# Editing a nanobody against a putative pterin-4-alpha-carbinolamine dehydratase

This site poses a problem of mixed chemistry: hydrophobic side chains that favor burial lie beside charged groups that are costly to pull out of water. It belongs to a putative pterin-4-alpha-carbinolamine dehydratase from Gammaproteobacteria, and the binder is a nanobody. All structures and binding effects here are computed predictions, not measurements.

Target sequence: MAKNVPLLDAGELEARLAELNAEALENWTIVDDRLHRRYKFDDFGPAFGFMTQAALVCETMSHHPKWTNVWNVVEIDLLTHRAQGITSLDFELATAMERIARQYLG

Starting nanobody: ELQLVESGGGLVQAGGSLTVSCAASGFVFKYSRMGWSRQAPGKERELVAAISSEGKAHYADTVKGRFTISRDNAKNTLYLQMNSLKPEDTAMYYCAKIISWGGNRSFYWGQGTQVTVSG

Numbering runs sequentially along each chain, and residues are the binder's unless labeled as the target's. Of the three binding loops, CDR1 initially reaches from a target helix (A10, L13, E14) to an acidic target loop (D32, D33). CDR2 also meets target D32, while CDR3 touches a patch that includes target R34, L79 and Q84. Each variant is compared with its parent, the best design so far.

## V28L, Y31L and Y108N

With V28L, Y31L and Y108N, predicted binding comes out weaker than the parent's. In CDR1, L28 preserves valine's contacts, but L31 gives up packing against target L13 and a hydrogen bond to target E14, which also loses its salt bridge with K30. In CDR3, N108 scarcely reaches target Q84. Removing either aromatic ring could be responsible, and the starting design remains the parent.

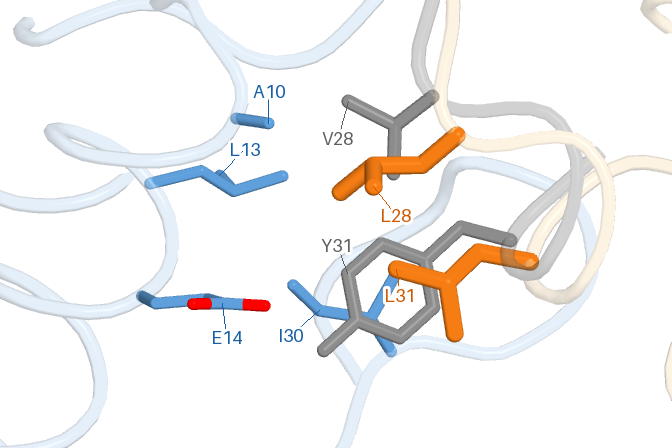
Y31L and V28L beside target A10, L13, E14 and I30, with old side chains gray, new ones orange and target residues blue. In every panel, a dashed line is a polar contact in that particular model; a bond that most other predictions lack is treated as absent in the text.

## R33N, W101T and Y108N

Predicted affinity diminishes with R33N, W101T and Y108N, so these edits are dropped. W101 in CDR3 spreads across target R34, P65, K66, D77, L78, L79 and H81, whereas threonine reaches only the last two. That shrunken footprint is a likely cause, although N108 also lets go of target Q84. In CDR1, N33 still rests against target D32.

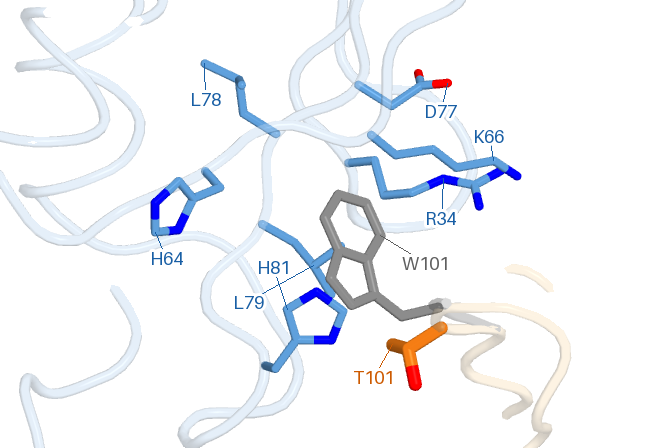
W101T among target R34, K66, D77, L79 and H81.

## S106T

If S106T is applied, binding is expected to go up. The CDR3 serine only grazes target H81 and Q84, while threonine settles against Q84, plausibly through its extra methyl group. Although K97 loses its salt bridge to target D33, this variant becomes the parent.

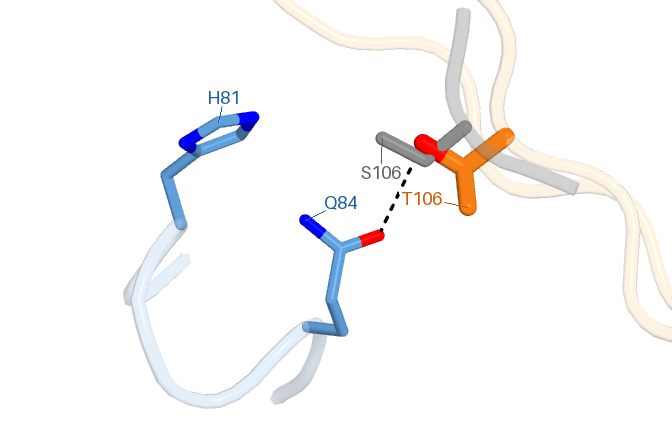
S106T beside target H81 and Q84.

## I99L

The I99L variant has computed binding on par with the parent's. Leucine at this CDR3 position keeps contact with target Q84 and adds target L79, but T106 slips off Q84. Gain and loss may cancel, and the parent stays.

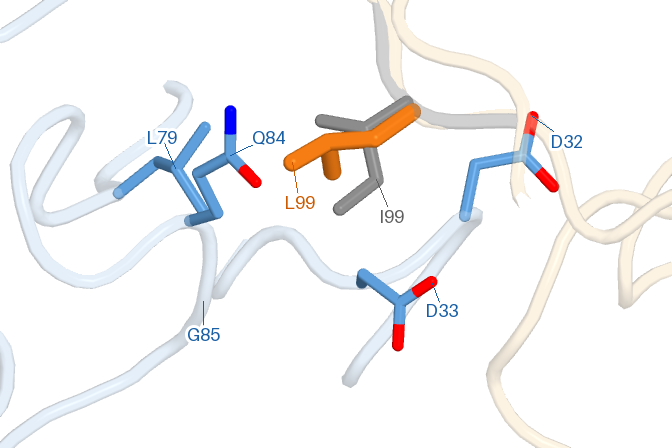
I99L near target D33, L79 and Q84.

## S32R and T106D

Modelled with the target, the variant carrying S32R and T106D seems a far weaker binder and is discarded. It has no reliable placement, so its contacts cannot be read. In the parent, S32 of CDR1 hydrogen-bonds to target D33 and T106 leans on target Q84. Arginine's bulk or aspartate's charge could disturb these arrangements.

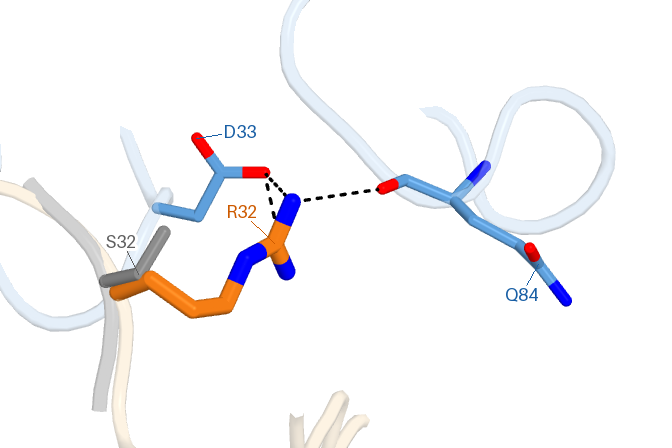
S32R with target D33 and Q84.

## S52Y and Y108T

With S52Y and Y108T, modelled binding comes out weaker, and neither edit is kept. Y52 in CDR2 gains packing against target D32, and K97 recovers its salt bridge to target D33. However, the short T108 nearly loses target Q84. The missing ring may outweigh the gains, though the two edits cannot be separated here.

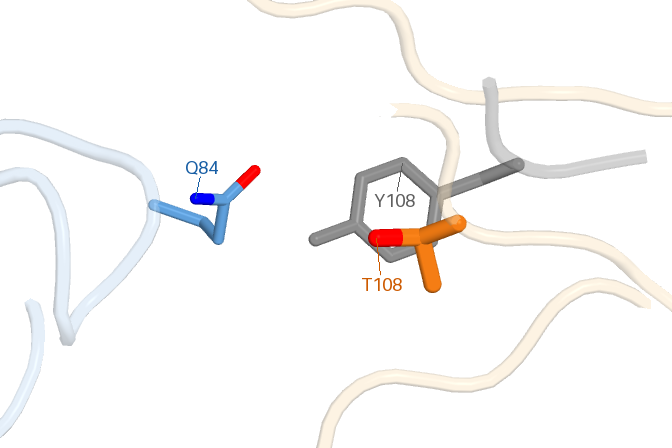
Y108T beside target Q84.

## Y31K and S32I

Predicted affinity falls sharply with Y31K and S32I, leaving the parent in place. No dependable binding geometry emerges. Lysine could in principle pair with nearby target acids, but it lacks the ring that covers target L13 and I30. Isoleucine, meanwhile, has no hydroxyl to offer target D33.

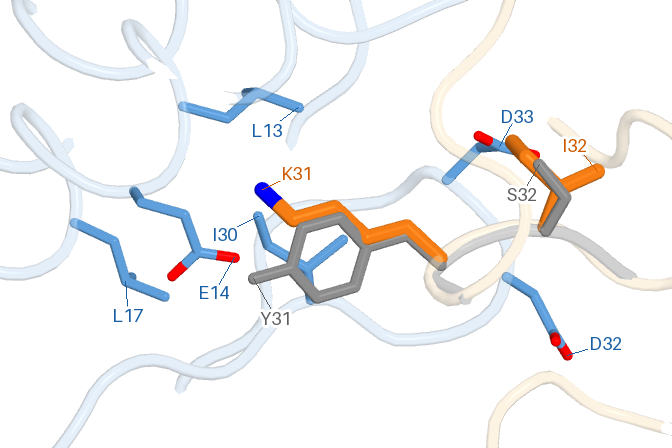
Y31K and S32I laid onto the parent's pose, near target L13, E14, I30, D32 and D33.

## V28P, I99L and S100I

If V28P, I99L and S100I are applied together, predicted binding goes up. P28 adds target L7 to the existing contacts with target A10 and L13, a nonpolar patch suited to proline's ring. L99 touches target D33, L79 and Q84, and the backbone of I100 hydrogen-bonds to target R34. Y31 also packs more broadly against the target helix.

I99L alone makes little difference in this parent, so the gain probably involves the other edits. All three are carried forward.

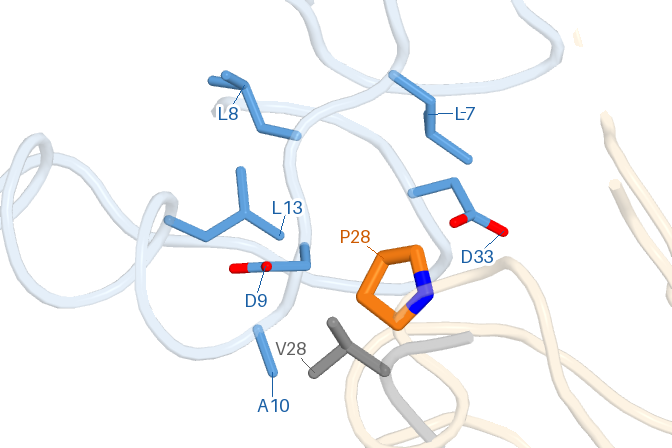
V28P near target L7, A10 and L13.

## R33Q, K97G and G102F

For the variant with R33Q, K97G and G102F, computed binding is far weaker than the parent's. Q33 still touches target D32 but cannot form arginine's salt bridge, and G97 in CDR3 loses lysine's hydrogen bond to the backbone of target Q84. F102 gains contact with target K66. Removing two positive charges near an acidic loop is a plausible cause, and the edits are dropped.

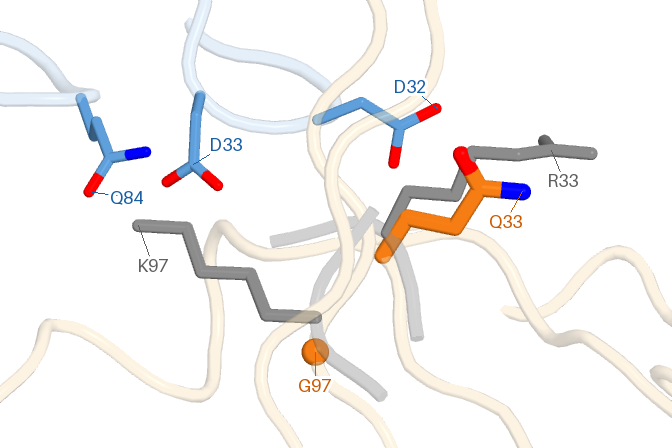
R33Q and K97G near target D32, D33 and Q84.

## Y31F and E54N

In the modelled complex, Y31F with E54N appears to make a stronger binder, and both enter the parent. F31 retains packing against target A10, L13, E14 and I30, along with backbone hydrogen bonds to target D32 and D33. The hydroxyl's bond to target E14 disappears, and N54 in CDR2 largely withdraws from target V31. These contacts do not explain the gain, but they suggest the hydroxyl is dispensable.

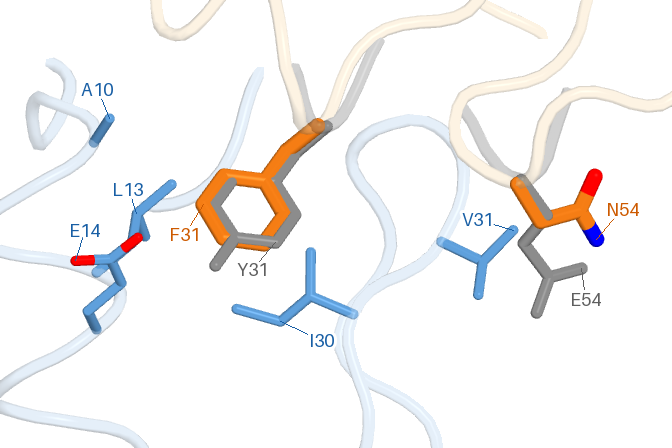
Y31F and E54N with target A10, L13, E14, I30 and V31.

## F31Y, S32R and I100E

With F31Y, S32R and I100E, predicted binding comes out far weaker, so the parent stands. R32 forms a salt bridge with target D33, yet K97 and Y108 lose their contacts with target Q84. E100 lacks the backbone bond to target R34, and binder R33 now sits near that same positive residue. An attractive new pair may come at the expense of its surroundings.

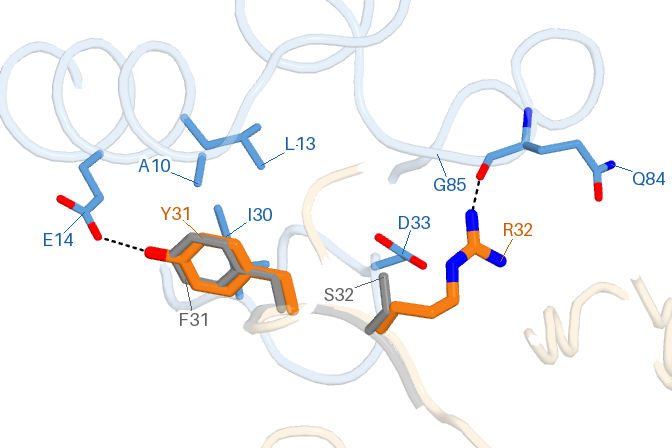
F31Y and S32R near target L13, E14, I30, D33 and Q84.

## R105T

Predicted affinity is retained with R105T. Neither side chain at this CDR3 position engages the target consistently, which probably explains the indifference. W101 loses contact with target P65 at no evident cost, and the edit is not adopted.

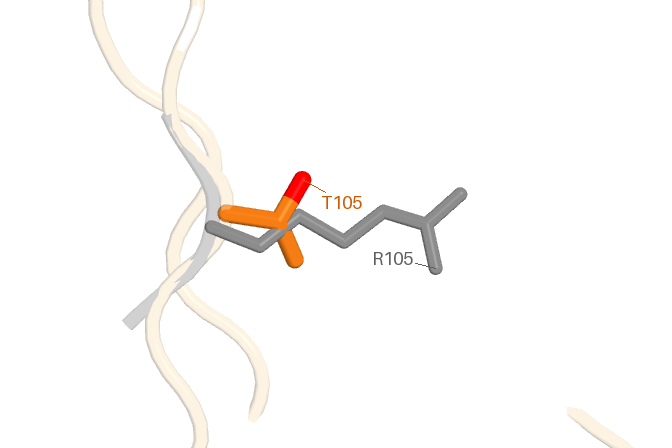
R105T, with no target residue close enough to draw.

## K56D, R105T and F107Y

If K56D, R105T and F107Y are applied, binding is expected to stay flat. Position 56 in CDR2 and the two CDR3 positions make no lasting target contact before or after. Even a charge reversal seems tolerated away from the interface. The parent is unchanged.

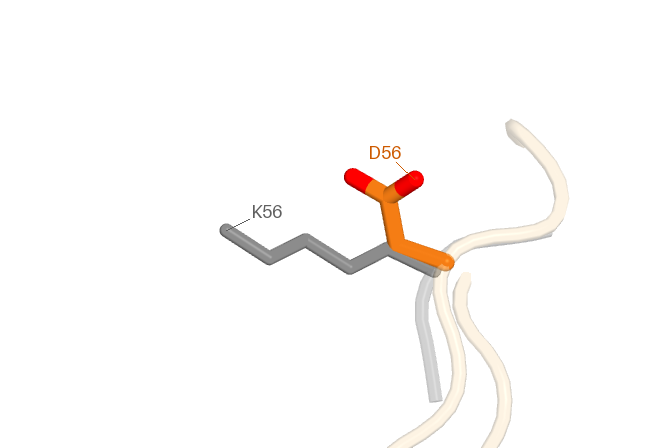
K56D, with no target residue within drawing range.

## G26Q and S32I

The variant with G26Q and S32I has far weaker computed binding and is set aside. I32 places hydrocarbon against target D33 where serine supplies a hydrogen bond, probably a poor exchange for a carboxylate. Nearby in CDR1, Q26 lacks glycine's faint contact with target L7, and P28 loses L7 too.

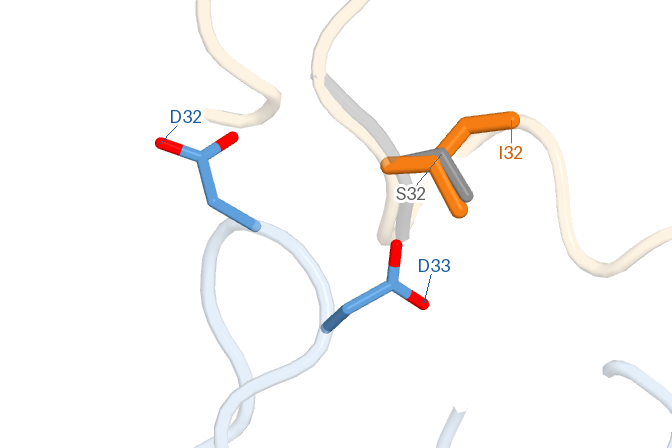
S32I beside target D32 and D33.

## S53T, L99I and W101Y

As modelled, the variant with S53T, L99I and W101Y looks a far weaker binder and is not kept. T53 in CDR2 preserves the hydrogen bonds to target D32, while I99 loses target D33. Y101 gains a hydrogen bond to the backbone of target K66 but surrenders target P65, L78 and H81. The smaller ring is a reasonable suspect, though it is not tested alone.

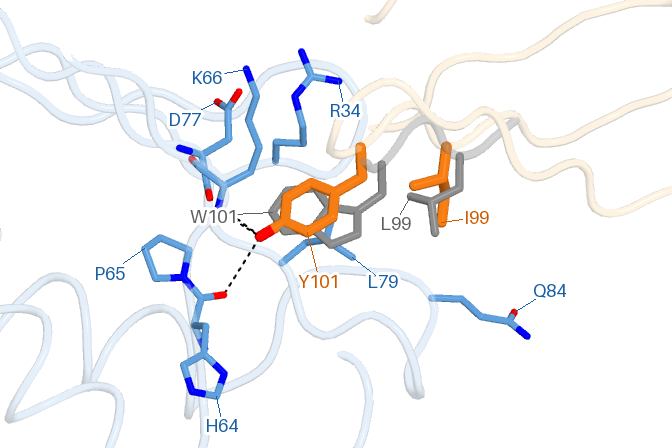
W101Y and L99I near target R34, P65, K66, D77, L79 and Q84.

## N104T

With N104T, predicted binding comes out about equal to that of the parent, which stays. This CDR3 edit exchanges one small polar side chain for another, and neither holds a stable contact with the target.

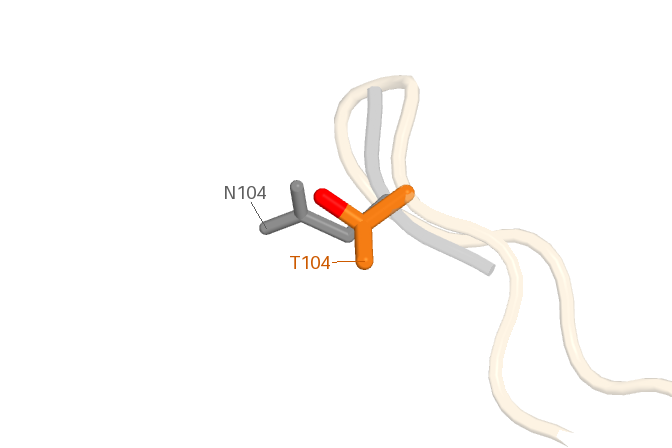
N104T, with no target residue near enough to show.

## S32N

Predicted affinity is greatly diminished by S32N, and the edit is rejected. Asparagine still hydrogen-bonds to target D33 and now packs against it too. W101 loses target P65, but that also happens in neutral variants, so the contacts do not account for the drop. Size is the likeliest explanation: arginine, isoleucine and asparagine are all larger than serine, and every variant carrying one here fares far worse.

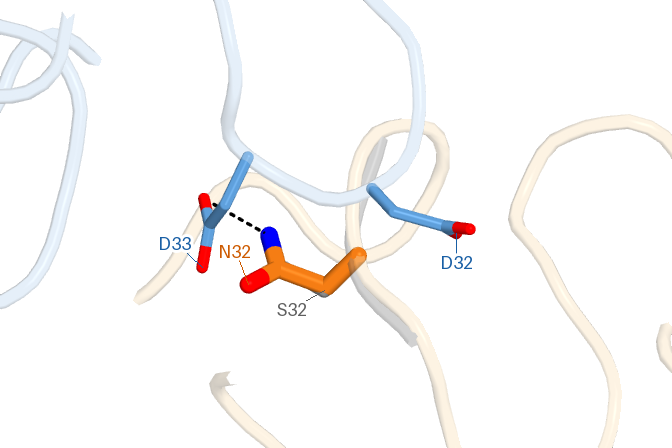
S32N beside target D32 and D33.

## The resulting design

The best design is the parent established by Y31F and E54N, which also carries V28P, I99L, S100I and S106T. Its predicted binding is far better than the starting nanobody's, and its interface is modelled with confidence.

Final sequence: ELQLVESGGGLVQAGGSLTVSCAASGFPFKFSRMGWSRQAPGKERELVAAISSNGKAHYADTVKGRFTISRDNAKNTLYLQMNSLKPEDTAMYYCAKILIWGGNRTFYWGQGTQVTVSG

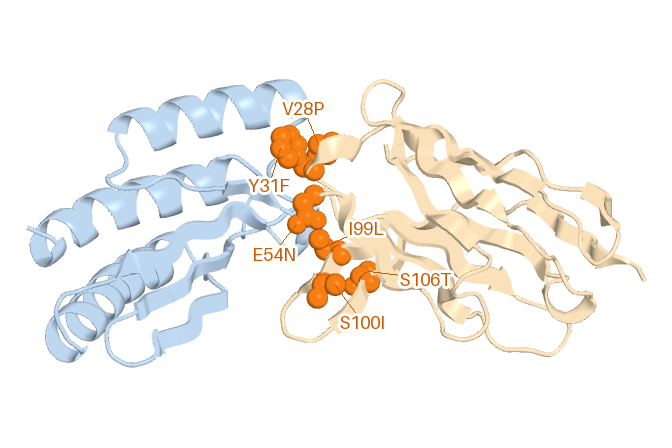
The whole final complex, with the target pale blue, the binder pale orange and side chains that differ from the start as orange spheres.

## What this target wants from a binder

Along the target helix, the predictions favor nonpolar rings at P28 and F31, with K30 pairing with target E14. At the acidic loop they favor small hydrogen-bond donors supported by positive charge: S32 for target D33, and S53 and R33 for target D32. In CDR3 they favor the broad ring of W101, a backbone bond from I100 to target R34, and K97, L99 and Y108 around target Q84. Threonine at 106 helps when introduced, although its packing does not persist.

The clearest thing to avoid is a larger residue at position 32. The predictions also disfavor shrinking W101 or Y108, removing the aromatic ring at 31, or neutralizing R33 and K97 together, though these lessons rest on combined edits. Positions 56, 104, 105 and 107 appear tolerant of the edits tried, with no predicted gain.